# A minibinder against a Paenibacillus HEPN domain protein

The starting design is an 85-residue helical minibinder that lays its first and third helices against a HEPN domain-containing protein from Paenibacillus. All structures and binding changes described here come from computation, not experiment.

Target: MKSTVTRDTDLNVNTSSQHEETGGFYQDMIDLHASCSQEYMNLSLHFFDKNMHHVSLLLCNRALESMLTALYIKKERRQPISNMLLEEILRMFPKDSEMNVEPLIFIQSLSFLSQENSLISKMEPIHLMNLIKKADEFLLQISSRLELPYEPYHSLFEK

Starting binder: MEELTESQREVLQELAAHKEKGKKALKAIMKRFPPDSPIGKKARRYYRIGEKIKIPERPSEYDDALIAFLAFLRAVQLLEREARQ

This is the structural model for those sequences.
């Protein structure tokens, strides 16, 4: 019966999270994107160790996009309309002051580099690893703002 | 005496050439869009950023310069996509 309302609100579903069905869905999506981010980084390091640098940087870029998508969902309480343009994300975060602009600039750099296999092949591995380590640092920073209840991001390097 | 390695210099020189092409693309966008439009404003802002990006003399600055060049090129890439819509 739809008139059975928890906390005196109209409830048209039987979810016992006290009608937080929409909130639970957003949290599930947040958790999914954050979990994918961790998996992408684990794979990124794996492929780096195999000297598959282009694949490694692609996965690193996807990890950052996934974690940033989680943050967008948490902040905006909605799914992104499509693959969010990085410019839209950048506009939101500098205004919020909760996140400095440096990670957002870095994500732009990595997004460009991940498309450039020829350039990657010319770069010394130490500089590529430095980029991966920087991504790991930013993922840790972003994850801390998500306050994930189950599995926060775990650094692949030092704490 | 610290100097950029040959590899570091080659990478940054390639990015600098792409940066100059990016600045030309921004000028073309400035011609197509009013200065007070969102796209026109972005094109002018990005052009000024591109003018400030330089190849560093010290290897310790290599990663920061690399990041700056790549971020600029991405910004131009995204603005060009927006300008085509």
């Amino acid at each position: 019966m739809k008139s059975t309302v928890t906390r005196d609100t109209d409830l048209n579903v039987n979810t016992s999270s006290q009608h937080e069905e929409t909130g639970g869905f957003y949290q599930d999506m947040i958790d999914l994107h954050a979990s994918c981010s961790q998996e992408y980084m684990n794979l990124s390091l794996h492929f780096f160790d195999k000297n598959m640098h282009h694949v490694s940087l692609l996965l690193c870029n996807r990890a950052l996009e996934s974690m940033l998508t989680a943050l967008y969902i948490k902040k905006e309480r909605r799914q992104p309309i499509s693959n969010m343009l990085l410019e839209e994300i950048l506009r939101m975060f500098p205004k919020d002051s909760e996140m400095n602009v440096e990670p957002l600039i870095f994500i732009q750099s990595l997004s460009f580099l991940s498309q450039e296999n020829s350039l990657i092949s010319k770069m010394e591995p130490i500089h590529l690893m430095n980029l991966i380590k920087k991504a790991d640092e930013f993922l840790l920073q972003i994850s801390s703002r998500l306050e994930l209840p189950y599995e926060p991001y775990h650094s692949l390097f030092e704490k | 005496m610290e100097e950029l390695t040959e590899s570091q210099r080659e990478v940054l020189q390639e990015l600098a050439a792409h940066k100059e092409k990016g600045k030309k693309a921004l000028k073309a966008i400035m011609k197509r869009f009013p200065p007070d439009s969102p796209i026109g404003k972005k094109a002018r802002r990005y052009y000024r950023i591109g003018e400030k990006i330089k190849i560093p003399e010290r290897p310790s600055e290599y990663d920061d310069a690399l990041i700056a060049f790549l971020a600029f090129l991405r910004a131009v890439q995204l603005l060009e996509r927006e300008a085509r819509q």

On binder helix 3, Leu66, Ile67, Leu70 and Leu73 cover a hydrophobic patch that includes the target's Phe106, Phe112, Leu113, Met123 and Leu131. Helix 1 lies along the target's Leu119 to His127. Each trial mutates the incumbent, the best design so far. Mutated residues always belong to the binder, and the partners they contact belong to the target.

## Along helices 1 and 3

Trial 1 changes Gln8 to Thr and Leu78 to Lys. Gln8 packs against His127 and hydrogen-bonds to it, while Leu78 only grazes Gln108. The modelled interface deteriorates sharply. Thr8 keeps the His127 contacts and Lys78 forms a salt bridge with Glu87, but the binder's Thr5 loses Glu124, its Tyr62 leaves His127, and its Glu82 nears the like-charged Glu87. These shifts may outweigh the new bridge.

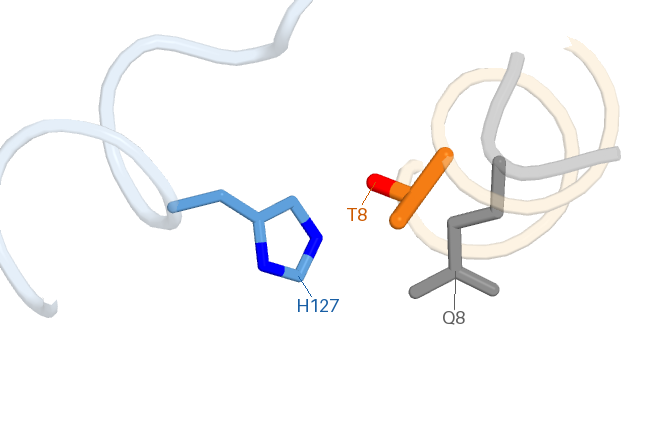
Gln8 to Thr beside target His127, with the old side chain gray, the new one orange and target residues blue. Dashes in these pictures mark polar contacts in a single prediction; a bond that most other predictions lack is treated as absent in the text.

Trial 2 pairs Glu10 to Tyr with Ala71 to His. Glu10 brushes Lys122, and Ala71 makes a backbone hydrogen bond to Ser109. Predicted affinity decreases steeply. Tyr10 packs on Lys122 and His71 on Ile105 and Gln108, yet binder Glu14 loses its bridge to Lys122, and Leu66 and Ile67 lose some hydrophobic packing. The added rings may unsettle the existing fit.

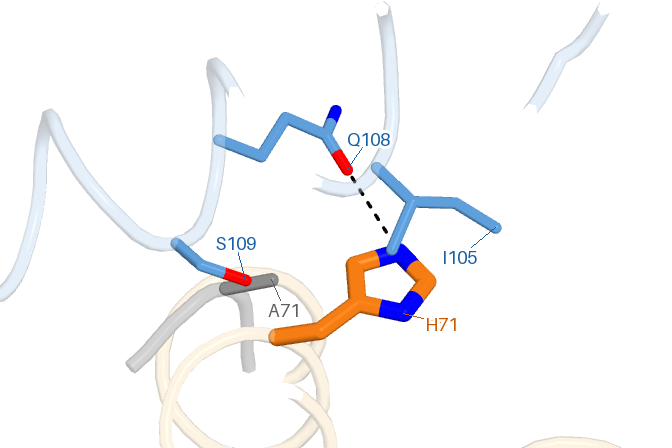
Ala71 to His, with target Ile105, Gln108 and Ser109.

In trial 3, Val11 goes to Leu and Gln77 to Glu. Val11 nestles among Leu119, Lys122 and Met123; Gln77 rests on Phe112 and hydrogen-bonds to Gln115. The result is a far poorer modelled interface. Both replacements scarcely reach those partners. Leucine's shape may suit the hollow badly, and a charged carboxylate is an unlikely partner for an aromatic face.

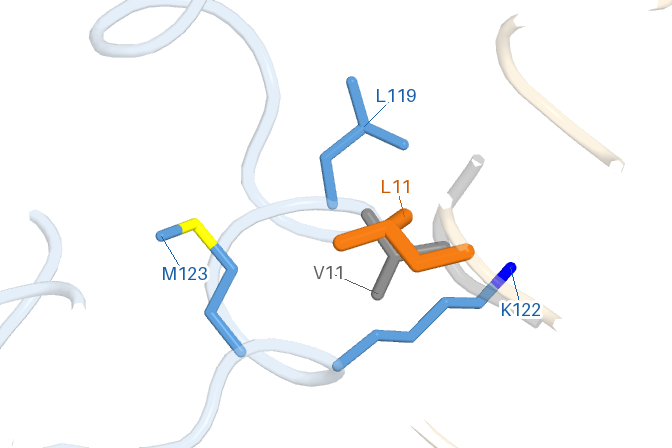
Val11 to Leu among target Leu119, Lys122 and Met123.

Trial 4 takes Ser7 to Tyr and Glu14 to Met. Ser7 hydrogen-bonds to the Lys122 backbone and touches Glu124, while Glu14 bridges to Lys122. Predicted affinity decreases greatly, and the binder cannot be placed reliably. Crowding at position 7 or the missing charge at 14 could be responsible.

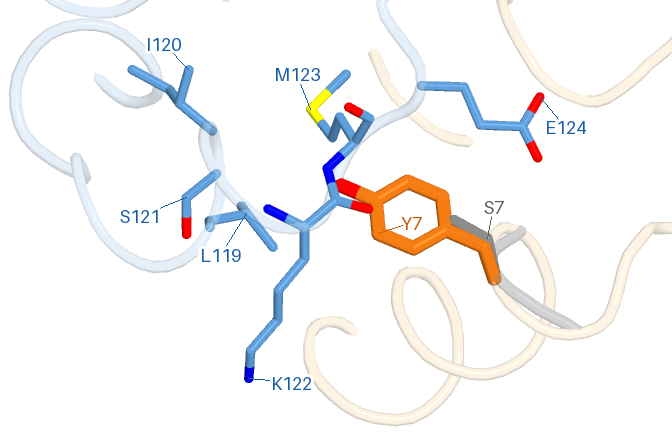
Ser7 to Tyr, overlaid on the incumbent's pose, beside target Leu119 through Glu124.

## The hydrophobic patch and its borders

Trial 5 combines Leu70 to Tyr with Ala71 to Gly. Leu70 sits against Ser109, Phe112 and Leu113, next to Ala71's backbone bond to Ser109. The modelled interface deteriorates badly, leaving no trustworthy pose. Tyrosine may be too bulky and polar for this spot, and glycine tends to destabilize helices.

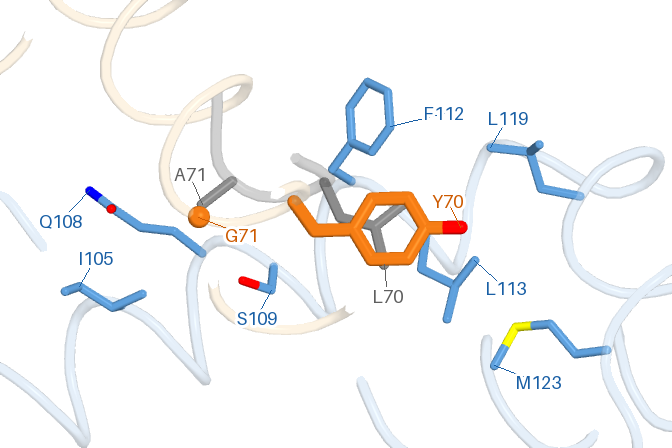
Leu70 to Tyr and Ala71 to Gly, with target residues including Ser109, Phe112 and Leu113.

Trial 6 changes Val11 to Ile and Leu78 to Ile. The valine contacts Leu119, Lys122 and Met123; the leucine skims Gln108. Predicted affinity holds about level, and the incumbent stays. Ile11 keeps valine's partners and Ile78 touches Glu87, though the binder's Thr5, Ser7 and Leu15 lose contacts. Isoleucine branches close to the backbone, like valine, which may explain why it fits where leucine pulls away.

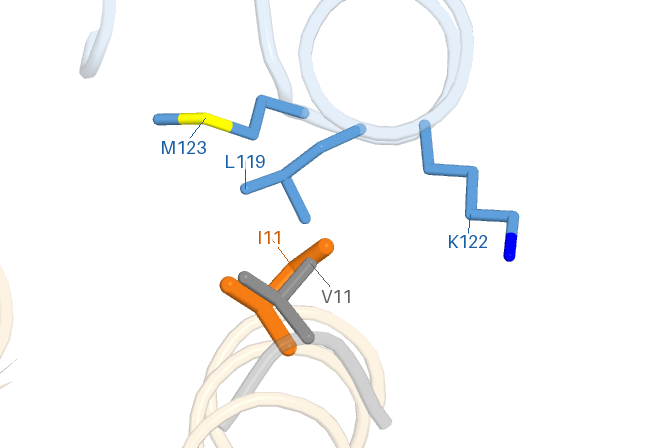
Val11 to Ile among target Leu119, Lys122 and Met123.

Trial 7 makes Asp63 to Tyr and Ala71 to Ile. Asp63 hydrogen-bonds to His127 and Asn130, and Ala71 to Ser109 through the backbone. A large decrease in predicted affinity follows, with no dependable placement. Losing the carboxylate is a plausible cause, though isoleucine could contribute.

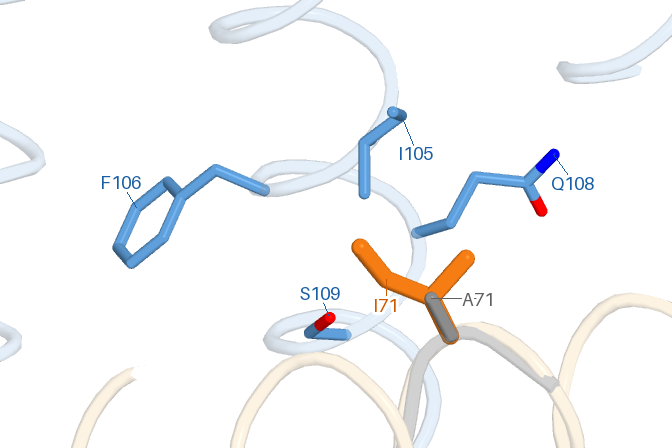
Ala71 to Ile, overlaid on the incumbent's pose, with target Ile105, Phe106, Gln108 and Ser109.

## The rim around target Gln108 and Glu87

Trial 8 changes Ala75 to His and Arg81 to Lys; neither original residue has a lasting target contact. The modelled interface improves, and this variant becomes the incumbent. His75 packs on Gln108, binder Arg74 gains a salt bridge to Glu87, and Lys81 stays out of contact. Histidine probably extends the interface without disturbing its center, although its effect is not isolated.

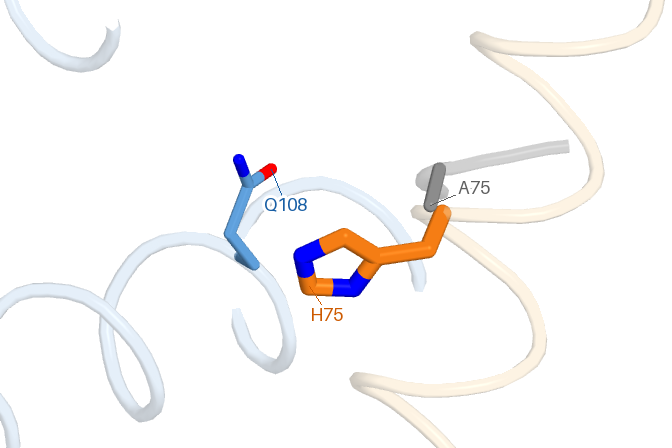
Ala75 to His beside target Gln108.

Trial 9 tries His75 to Phe and Leu78 to Glu. In the incumbent, His75 lies on Gln108 and Leu78 on Glu87. Predicted affinity decreases. Phe75 still packs on Gln108, but Glu78 puts negative charge beside Glu87, and binder Gln77 loses its bond to Gln115. Repulsion is a likely contributor.

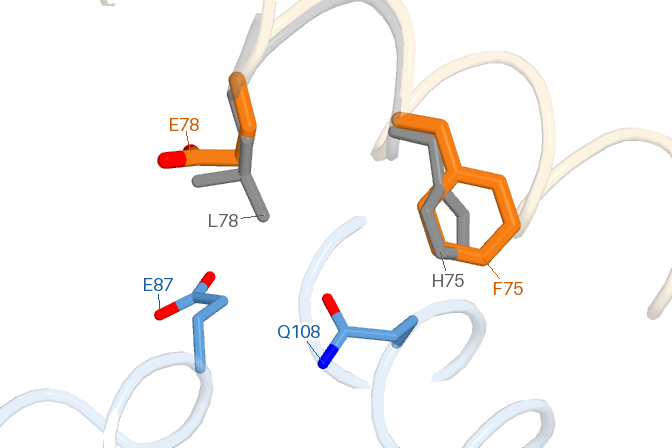
Leu78 to Glu and His75 to Phe, with target Glu87 and Gln108.

Trial 10 takes His18 to Arg and Arg74 to Lys. His18 has no consistent partner, whereas Arg74 bridges to Glu87 and packs on Gln108, Ser111 and Phe112. Predicted affinity increases, and both mutations are carried forward. Arg18 forms a salt bridge with Glu116. Lys74 gives up Glu87 but keeps the packing and hydrogen-bonds to Ser111. Binder His75 now hydrogen-bonds to Gln108 instead of packing on it, while Gln77 loses Gln115. The new polar pairings apparently outweigh the losses.

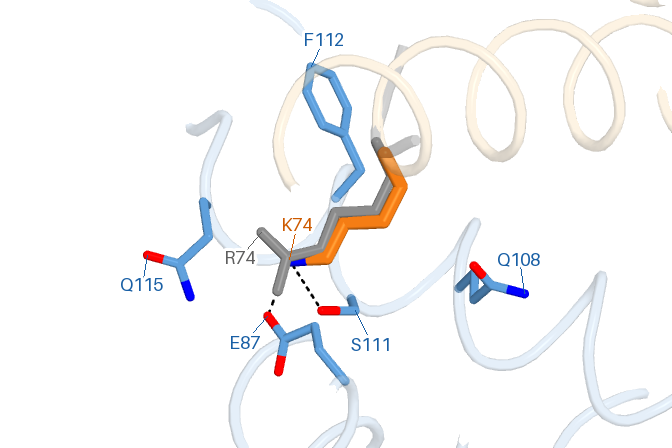
Arg74 to Lys, with target Glu87, Gln108, Ser111, Phe112 and Gln115.

## Around target Lys122 and His127

In trial 11, Glu14 goes to Tyr and Asp63 to Leu. Glu14 pairs with Lys122, and Asp63 with His127 and Asn130. The modelled interface deteriorates severely. Tyr14 packs on Leu119, which binder Leu15 no longer touches, and Leu63 packs on Leu131. Hydrophobic contact seems a poor substitute for the lost salt bridge and hydrogen bonds.

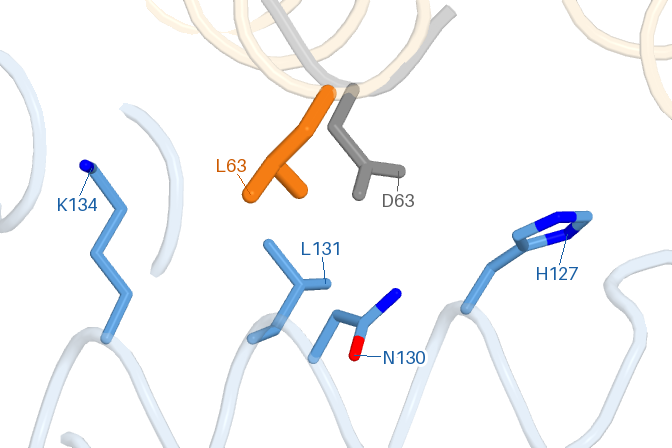
Asp63 to Leu, with target His127, Asn130, Leu131 and Lys134.

Trial 12 changes Ser7 to Arg and Gln8 to Arg. Ser7 meets the Lys122 backbone and Glu124; Gln8 bonds to and packs on His127. Predicted affinity decreases by a wide margin. Arg7 keeps the backbone bond and bridges to Glu124, but Arg8 loses the His127 hydrogen bond, and the binder's Thr5, Leu15 and Tyr62 lose contacts. The long side chains may nudge helix 1 out of place.

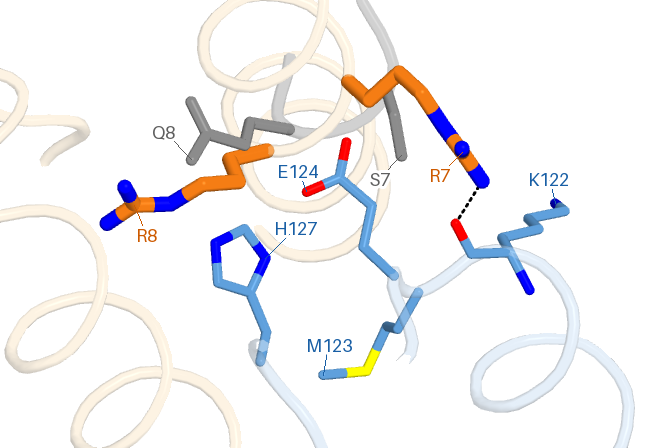
Ser7 to Arg and Gln8 to Arg, with target Lys122, Met123, Glu124 and His127.

Trial 13 makes Glu14 to Asp and Asp63 to Glu, at the residues that engage Lys122 and the His127–Asn130 pair respectively. The modelled interface is essentially unchanged, so the incumbent remains. Asp14 keeps the salt bridge and Glu63 the hydrogen bonds, each with some added packing. Read alongside trials 4, 7 and 11, this suggests that the carboxylates matter more than their exact reach.

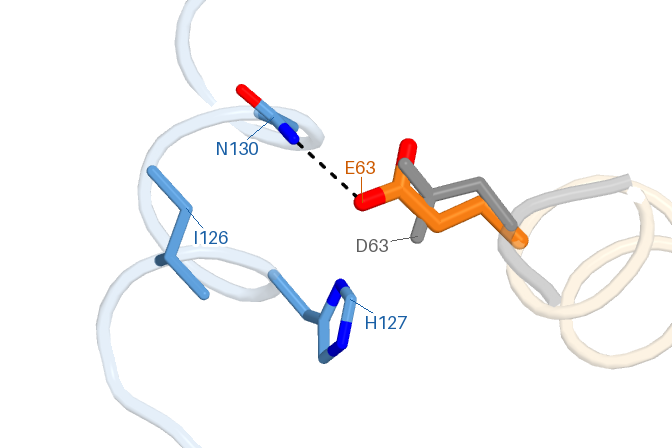
Asp63 to Glu, with target Ile126, His127 and Asn130.

## From target Ile105 to Leu119

Trial 14 pairs Ala71 to Asn with Gln77 to Val. Ala71 has its backbone bond to Ser109, and Gln77 lies on Phe112. Here predicted affinity decreases. Asn71 adds packing and a hydrogen bond with Ile105, and Val77 still touches Phe112, but binder Asp63 loses Asn130 and Lys74 packs less on Ser111. Helix 3 may shift, though the contacts do not show which mutation is responsible.

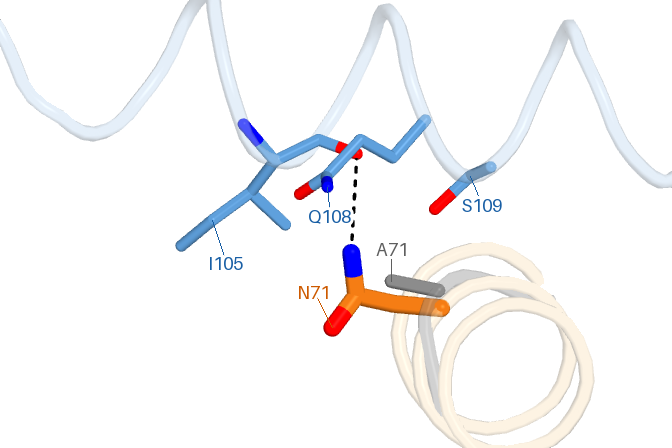
Ala71 to Asn, with target Ile105, Gln108 and Ser109.

Trial 15 changes Ala71 to Leu and His75 to Gln. Ala71 bonds to Ser109 through the backbone, and His75 hydrogen-bonds to Gln108. Predicted affinity stays much the same, and neither mutation is kept. Leu71 packs on Ile105 and Gln108, while Gln75 hardly reaches Gln108, so a gain may offset a loss. Position 71 can evidently hold more than alanine.

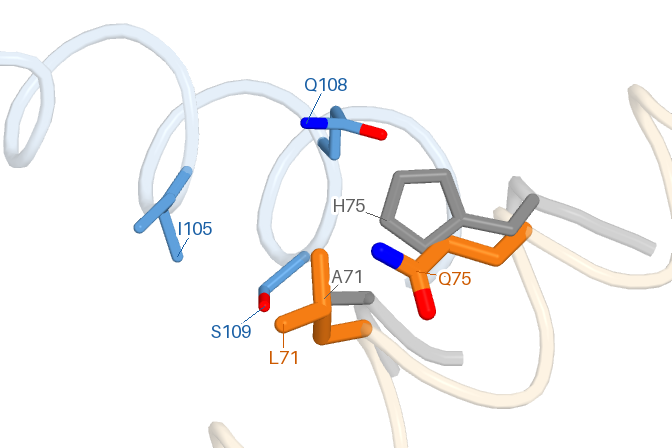
Ala71 to Leu and His75 to Gln, with target Ile105, Gln108 and Ser109.

Trial 16 takes Leu15 to Ala and Gln77 to Tyr. Leu15 packs on Leu119, and Gln77 on Phe112. The modelled interface deteriorates greatly. Neither replacement holds a target contact, and binder His75 loses its bond to Gln108. Alanine is probably too short to reach, and tyrosine's ring does not settle against Phe112.

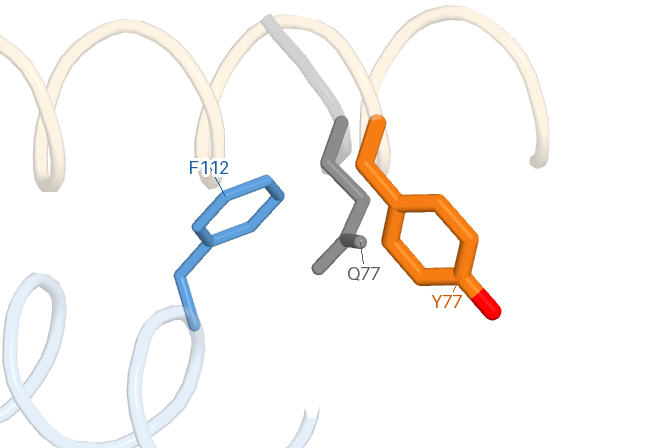
Gln77 to Tyr, with target Phe112.

## The whole interface

The best design comes from trial 10 and carries His18 to Arg, Arg74 to Lys, Ala75 to His and Arg81 to Lys. Its predicted affinity is far above that of the start, and its pose is modelled with confidence.

Final binder: MEELTESQREVLQELAARKEKGKKALKAIMKRFPPDSPIGKKARRYYRIGEKIKIPERPSEYDDALIAFLAFLKHVQLLEKEARQ

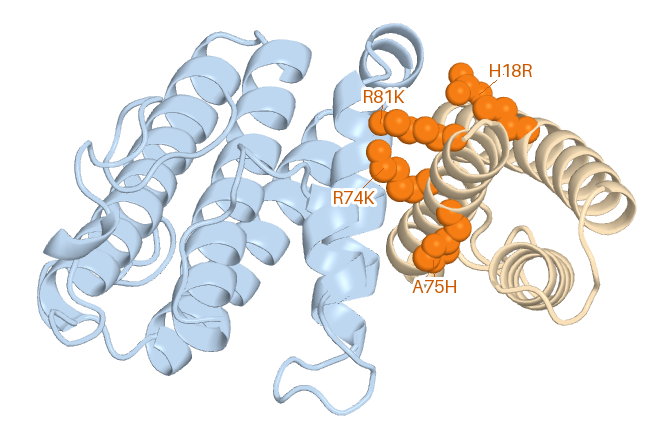
The final complex, with the target pale blue, the binder pale orange and side chains that differ from the start as orange spheres.

Because mutations come in pairs, preferences at single positions are inferences. The predictions favor keeping binder Leu66, Ile67, Leu70 and Leu73 on the hydrophobic patch, with valine or isoleucine at 11 against target Met123 and leucine at 15 against Leu119. Around that core they favor carboxylates at 14, for Lys122, and 63, for His127 and Asn130, along with the original Ser7, Gln8 and Gln77. At the rim they favor Arg18 toward Glu116, Lys74 toward Ser111 and His75 toward Gln108, with alanine or possibly leucine at 71.

They disfavor variants with bulky residues at 7 or 70, nonacidic residues at 14 and 63, or either charge at 78. Above all, they disfavor adding a contact at the expense of those already holding the two helices in place.